The target is a redox-active disulfide protein from Geobacteraceae.

Target sequence: MKIEVLGTGCVDCITLYENTKKALAESGKQGEVLKVVEISSMLKYGITSLPALVIDGQLTCSGKLLSVAEIKGMI

Starting binder: DLMLFRELIRRVHRLAEDFLRLVASGPSRRQLREFLRKEAEIDAFMKMVFRRISAEESEEAREMAAEIRDQMRNMVEMRREIEELLQ

A model of the two together, with the target as the first chain:
């Protein structure tokens, strides 16, 4: 699975990225987590709040800092 | 300089959200011009912070400079999009 964490590098963006990496590792599932900073990618998914989480090309959350447990429930 | 970098990132985050919402909303010409004014102020601050961080010779400074370069590219792209909408 491919997980994209979209953001401009703020504290919440960094925290979401780290929480996502931990959730994937704890799930035991195969995949990768990418940090995406380009505004063009944010436009592509129609995002209006940051940070955002995209799982396998689908926008799953934006404007909210998700916990490790919350992310695990989505993957 | 870490404090300046953090403040810059906060401003860029807010500007990026303003941009994304503005583009989604069908904005007026006044709203587009106001965005460009805010973008120009942040761009000037970004250049100042970039100069200060680039004068430092640490791995942390190099990482911060690289992140600022990413945001400089985003600033160019946002400005271009808004200017196209003003045409």
């Amino acid at each position: 699975m491919k997980i994209e964490v979209l953001g401009t590098g703020c504290v919440d963006c960094i925290t979401l990225y780290e929480n996502t990496k931990k959730a994937l590792a704890e799930s035991g599932k195969q995949g990768e987590v990418l940090k995406v900073v380009e505004i063009s990618s944010m436009l592509k998914y129609g995002i209006t709040s940051l940070p955002a989480l995209v799982i396998d090309g689908q926008l799953t959350c934006s404007g909210k800092l998700l916990s490790v447990a919350e992310i695990k429930g989505m993957i | 300089d870490l404090m300046l970098f953090r403040e810059l990132i906060r401003r860029v985050h807010r500007l990026a959200e303003d941009f994304l919402r503005l583009v989604a909303s069908g904005p007026s010409r006044r709203q587009l011009r106001e965005f460009l004014r805010k973008e120009a102020e942040i761009d000037a601050f970004m250049k100042m912070v970039f100069r200060r961080i680039s004068a430092e010779e640490s791995e942390e400074a190099r990482e911060m400079a690289a992140e600022i370069r990413d945001q400089m590219r985003n600033m160019v792209e946002m400005r271009r999009e808004i200017e196209e909408l003003l045409q």

All structures and outcomes here are predictions, with no affinity measurements behind them.

How does the starting binder fare with Ala16→Leu, Phe19→Leu, Asn74→Ser and Met78→Asn? Ala16 grazes the target, Phe19 contacts target Ile39 and Leu43, Met78 meets Ile39, and Asn74 hydrogen-bonds to the Val37 and Ile39 backbone.

Prediction: This design ranks far worse and has no reliable pose. Serine may be too short for those bonds, while target Ile39 probably loses nonpolar cover.

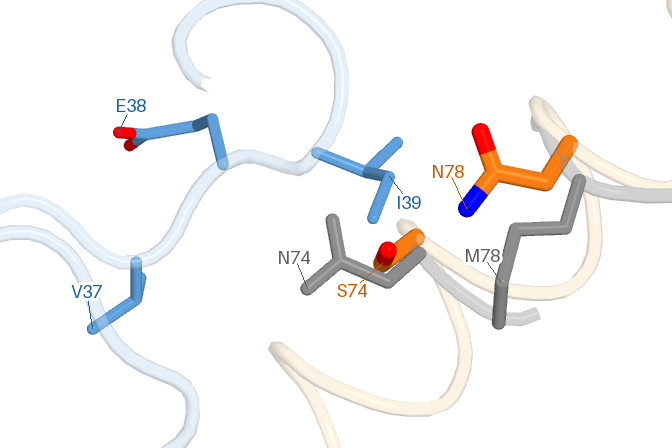
Asn74→Ser and Met78→Asn overlaid on the earlier pose near target Val37, Glu38 and Ile39, with old side chains gray, new ones orange and target residues blue. The close-ups each come from a single predicted structure, whose polar contacts are dashed; only those that persist from model to model count as bonds in the text.

What if the starting binder takes Ala16→Gly, Phe19→Gln, Gln71→Asn and Asn74→Val? Like Asn74, Gln71 bonds to target backbone, in its case at Thr8.

Prediction: The effect is strongly negative, leaving the pose uncertain. Valine's side chain cannot hydrogen-bond, Asn71 may fall short, and glycine tends to loosen helices.

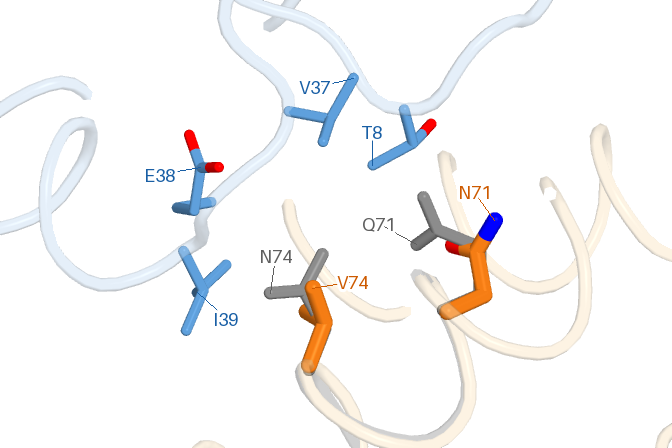
Asn74→Val and Gln71→Asn overlaid on the earlier pose near target Thr8, Val37 and Ile39.

What follows from Glu17→Gln, Leu20→Ser, Ala24→Asp and Asn74→Tyr? Glu17 bonds to the target's Leu50 backbone, Leu20 nestles among target Ile39, Met42, Leu43, Ile47, Thr48 and Leu50, and Ala24 brushes Thr48.

Prediction: Affinity is expected to fall sharply, and no dependable complex emerges. Small, polar serine would leave this hydrophobic patch poorly filled.

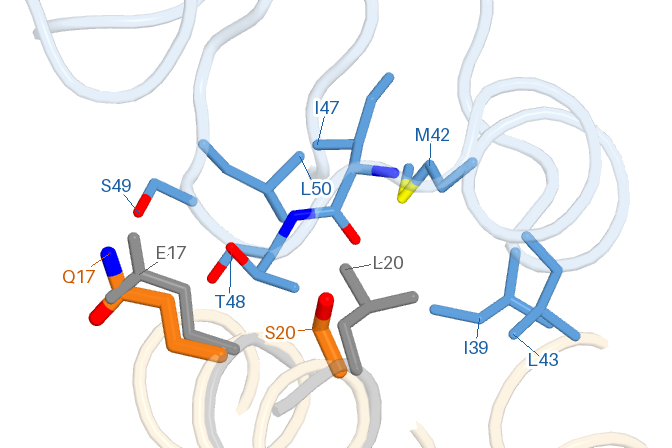
Leu20→Ser and Glu17→Gln overlaid on the earlier pose near target Ile39, Met42 and Leu50.

How about Ile9→Ser, Leu20→Tyr, Arg21→Met and Glu77→Arg? Ile9 touches target Cys10, Glu77 touches Ile39, and Arg21 bonds to Ser49 and the Thr48 backbone.

Prediction: The modelled interaction gets much weaker, with no clear placement. Methionine cannot reproduce arginine's bonds, and tyrosine brings a hydroxyl to a nonpolar patch.

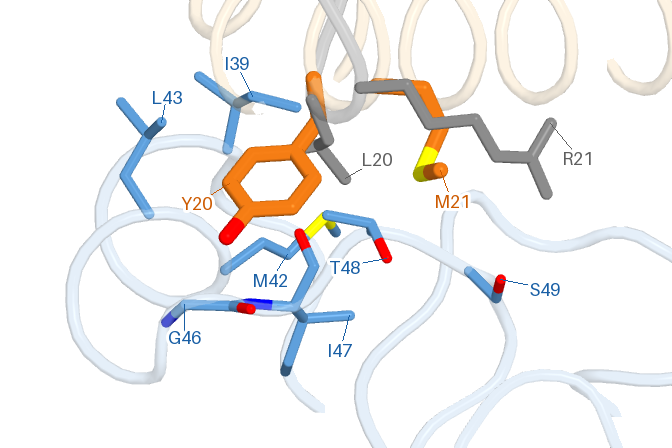
Leu20→Tyr and Arg21→Met overlaid on the earlier pose near target Met42, Thr48 and Ser49.

What do His13→Tyr, Glu17→Val, Leu20→Met and Val23→Thr do? His13 rests against target Cys10 and Leu50, while Val23 only skims Leu43.

Prediction: They are highly deleterious, and the pose is unresolved. Met20 remains hydrophobic, but Val17 has no polar group to offer the target's Leu50 backbone.

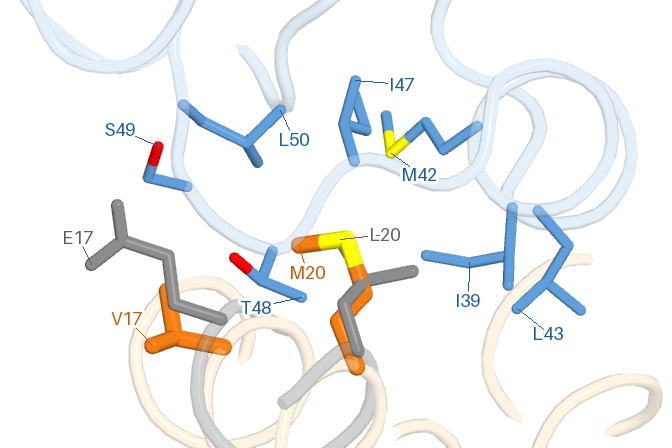
Leu20→Met and Glu17→Val beside target Ile39, Ser49 and Leu50.

Where do Ile9→Met, Val12→Thr, His13→Tyr and Leu20→Tyr lead? Val12 contacts target Thr8, and the other three meet Cys10 or the hydrophobic patch.

Prediction: The design ranks much worse, again without a trustworthy pose. The two larger rings may crowd target Leu50, though neither is tested alone.

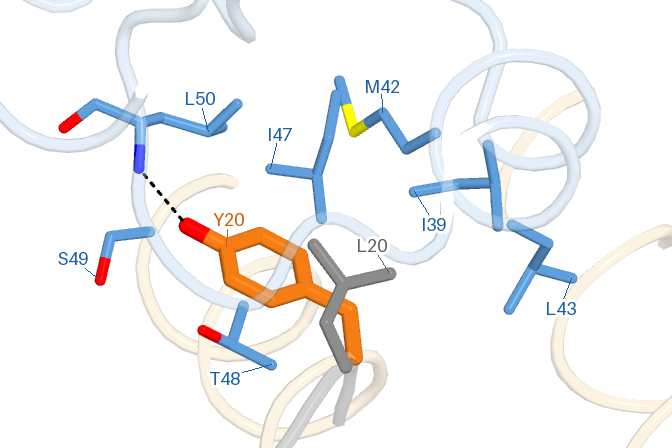
Leu20→Tyr beside target Ile39, Met42 and Leu50.

What happens with Ile9→Leu, Ala16→Ile, Leu20→Phe and Glu77→Arg? Ala16 sits in light contact with target Thr8, Ile39 and Leu50, the last two shared with Leu20.

Prediction: A large drop in affinity is expected, although a pose is found. Phe20 keeps leucine's partners, Ile16 presses on target Ile39 and Leu50, Leu9 shifts to Gly9, and Arg77 to Ser40. Binder His13 and Glu67 gain bonds to target backbone, but Arg21 loses its bond to Ser49 and Glu17 its packing against Leu50. Extra bulk may displace the helix, so new contacts need not mean a better fit.

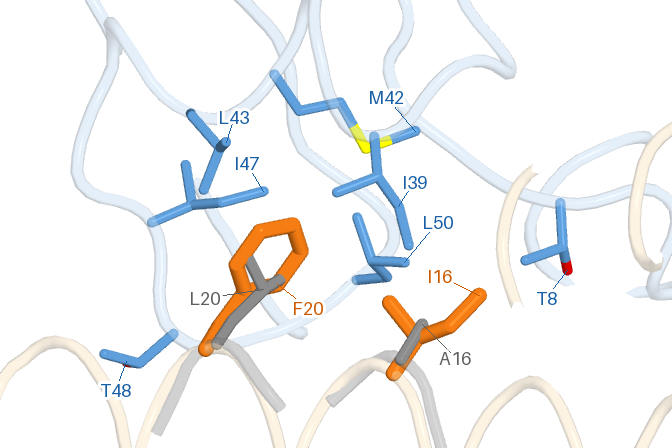
Leu20→Phe and Ala16→Ile beside target Ile39, Leu43 and Leu50.

How does the binder respond to Phe19→Glu, Val23→Thr, Asn74→Arg and Glu77→Asp? All four original residues lie by target Ile39 or Leu43.

Prediction: The effect is heavily negative, with no credible docking. Glu19 puts charge against hydrocarbon, and arginine is probably too long to copy Asn74's bonds.

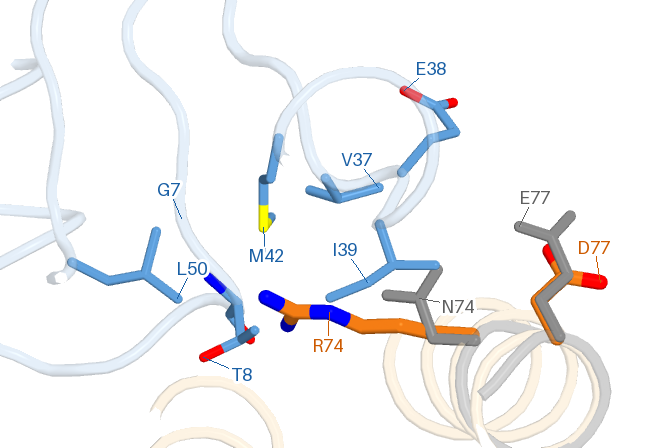
Asn74→Arg and Glu77→Asp overlaid on the earlier pose near target Val37, Glu38 and Ile39.

What comes of Val12→Lys, Glu17→Asp, Phe19→Tyr and Arg21→His? Glu17 and Arg21 together hold the target loop from Thr48 to Leu50.

Prediction: The modelled interaction weakens greatly, and its geometry is uncertain. Aspartate keeps the charge, but both it and histidine may lack the reach for this loop.

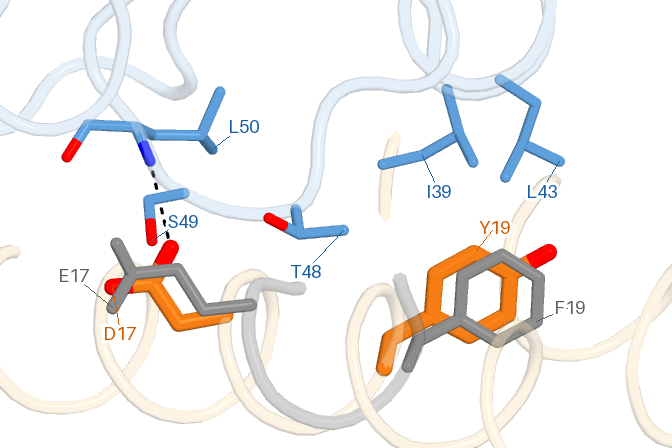
Glu17→Asp and Phe19→Tyr beside target Ile39, Leu43 and Leu50.

What is the effect of Ala16→Arg, Glu17→Gln, Leu20→Phe and Asn74→Gly? Ala16 and Leu20 face the hydrophobic patch, while Glu17 and Asn74 bond to target backbone on either side.

Prediction: The set is severely deleterious and yields no firm pose. Arginine likely fits poorly in alanine's small space, and glycine removes the bonding side chain at 74.

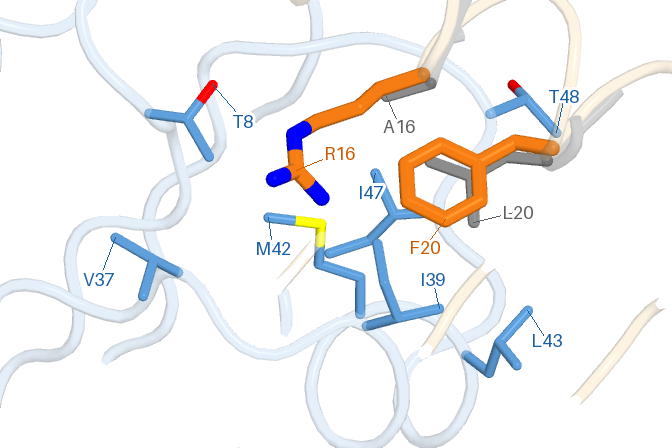
Leu20→Phe and Ala16→Arg beside target Thr8, Ile39 and Met42.

How do Glu17→Ser, Leu20→Gln, Arg21→Ser and Asn74→Asp compare with the start? Leu20 supplies nonpolar contact, and the others supply hydrogen bonds.

Prediction: They are expected to reduce affinity greatly, and the pose is unreliable. The serines probably cannot reach the target loop, and aspartate, though shaped like asparagine, cannot donate to a backbone carbonyl.

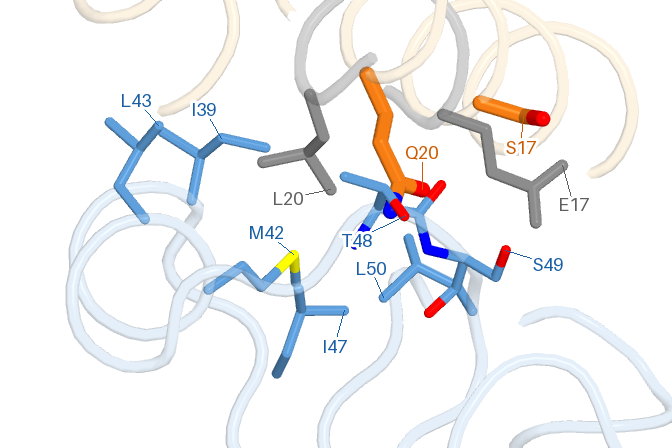
Leu20→Gln and Glu17→Ser overlaid on the earlier pose near target Met42, Ser49 and Leu50.

What about Phe19→Ile, Asn74→His, Glu77→Gln and Met78→Arg? Each original residue touches target Ile39.

Prediction: This design ranks far below the start, with no convincing placement. Arg78 brings charge to a hydrophobic side chain, and histidine may not match asparagine's bonding geometry.

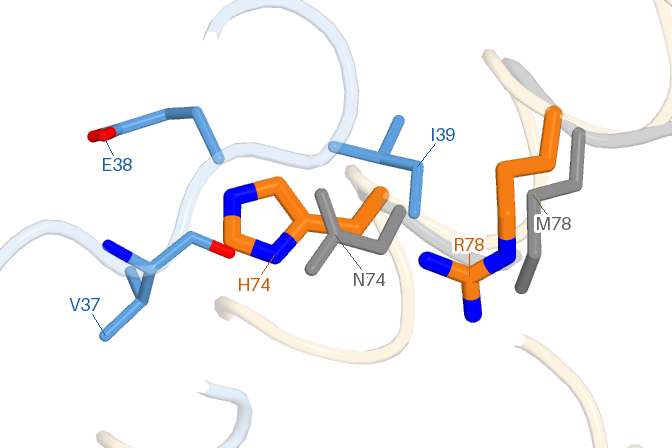
Asn74→His and Met78→Arg overlaid on the earlier pose near target Val37, Glu38 and Ile39.

What results from Ile9→Met, Glu34→Ala, Ile42→Val and Glu67→Ala in the binder? Ile9 touches target Cys10, while the others have no lasting target contact.

Prediction: The effect is positive, and all four changes carry forward in the best design so far. Met9 contacts target Gly9 in place of Cys10, and the others still make no steady contact. This does not explain the gain, but it suggests that Met9 was not the main problem in its earlier combination.

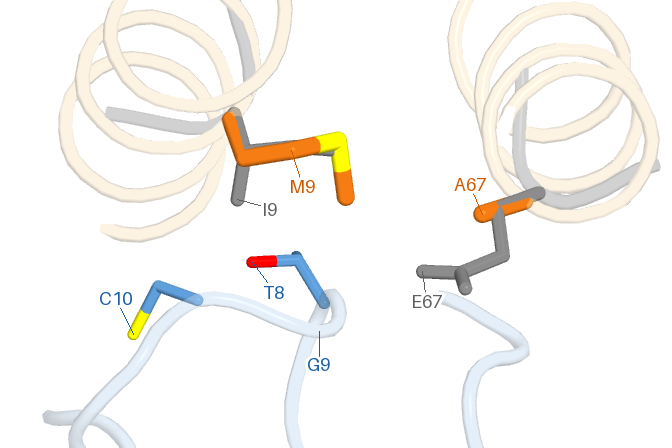
Ile9→Met and Glu67→Ala beside target Thr8, Gly9 and Cys10.

How does that design fare with Glu17→Asp, Gln71→Tyr, Asn74→His and Glu77→Arg? The first three original residues bond to target backbone, and Glu77 leans on Ile39.

Prediction: The modelled interaction becomes far weaker, with no settled pose. A shorter acid and two rings probably misplace the groups that form those bonds.

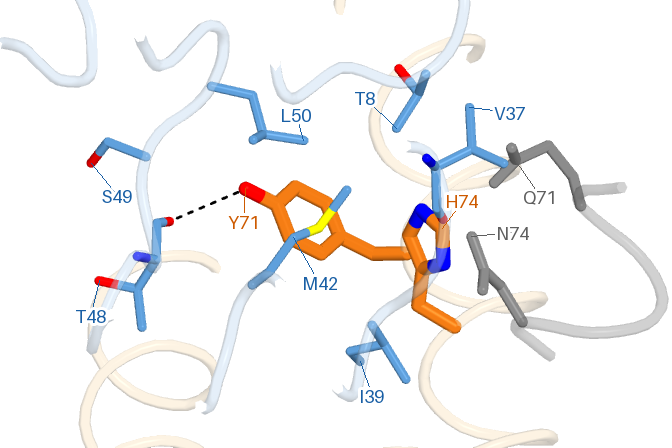
Asn74→His and Gln71→Tyr beside target Thr8, Val37 and Ile39.

What if the best design so far takes His13→Leu, Ala16→Tyr, Leu20→Ile and Gln71→Lys? The first three positions border target Leu50, and Gln71 bonds to Thr8.

Prediction: The changes are strongly deleterious and leave the pose in doubt. Tyrosine may overfill position 16, and isoleucine branches differently from leucine despite its equal size.

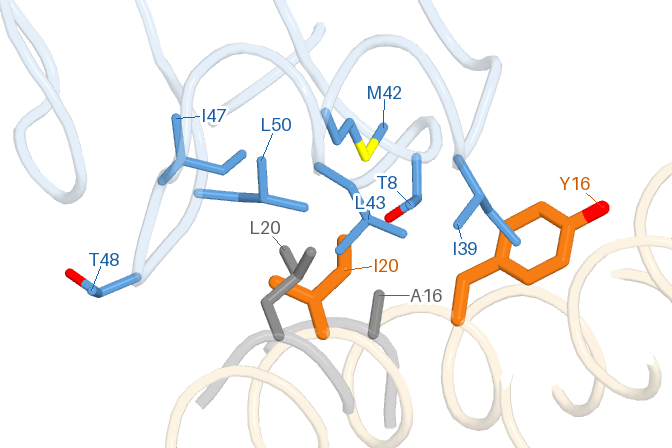
Leu20→Ile and Ala16→Tyr beside target Thr8, Ile39 and Leu50.

How do His13→Phe, Glu17→Arg, Phe19→Met and Arg21→Lys affect the same design? His13 meets target Cys10 and Leu50, Phe19 covers Ile39 and Leu43, and Glu17 and Arg21 bond to the Thr48 to Leu50 loop.

Prediction: The design ranks far worse, though it retains a pose. Phe13 adds target Cys13, and binder Glu81 settles against Leu43. However, Arg17 and Lys21 make none of the loop bonds, Met19 and Leu20 lose Ile39, Val12 loses Thr8, and Asn74 stops packing against Glu38. These losses plausibly outweigh the additions.

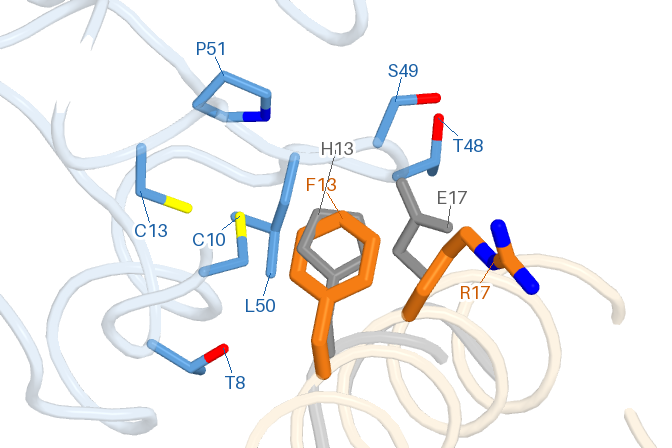
His13→Phe and Glu17→Arg beside target Cys10, Cys13 and Leu50.

What do Asp1→Ser, Arg6→Gln, Glu81→Ile and Glu83→Arg do to the best design so far? Glu81 grazes target Leu43, and the rest have no persistent target contact.

Prediction: They are expected to enhance affinity, and all are kept. Ile81 still only grazes target Leu43, but binder Val23 now rests against it. A less polar setting may suit Leu43, though no single change can be credited.

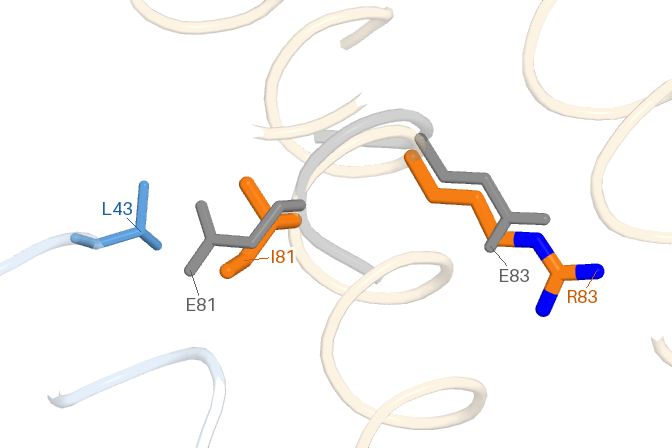
Glu81→Ile and Glu83→Arg shown with target Leu43.

This is the best design overall, ranking above the start with a confidently predicted interface: SLMLFQELMRRVHRLAEDFLRLVASGPSRRQLRAFLRKEAEVDAFMKMVFRRISAEESEEAREMAAAIRDQMRNMVEMRRIIRELLQ

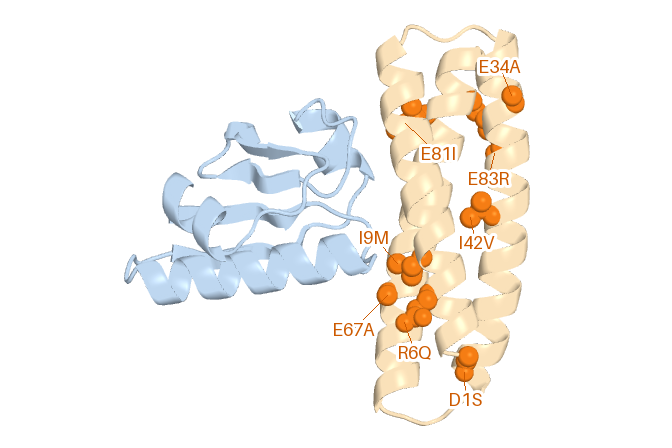
The final complex, with the target pale blue, the binder pale orange and side chains that differ from the start as orange spheres.

The predictions favor a binder that covers the target's hydrophobic patch of Ile39, Met42, Leu43, Ile47 and Leu50 with closely fitted nonpolar side chains. On the binder, that means leucine at the central position 20, phenylalanine at 19, small alanine at 16, and Val23 and Met78 alongside. Around these, the predictions favor polar side chains with the right reach for target backbone: Glu17 for Leu50, Arg21 for Thr48, Gln71 for Thr8, and Asn74 for Val37 and Ile39. Binder Met9, Val12 and His13 cover the target's Thr8 to Cys10 loop.

They disfavor charge or extra bulk in the hydrophobic center, and shortening or replacing the hydrogen-bonding residues, even with close relatives. Because changes always come in groups, each individual preference is an inference. Both predicted gains come from leaving the center intact and changing residues at or beyond the edge of the interface.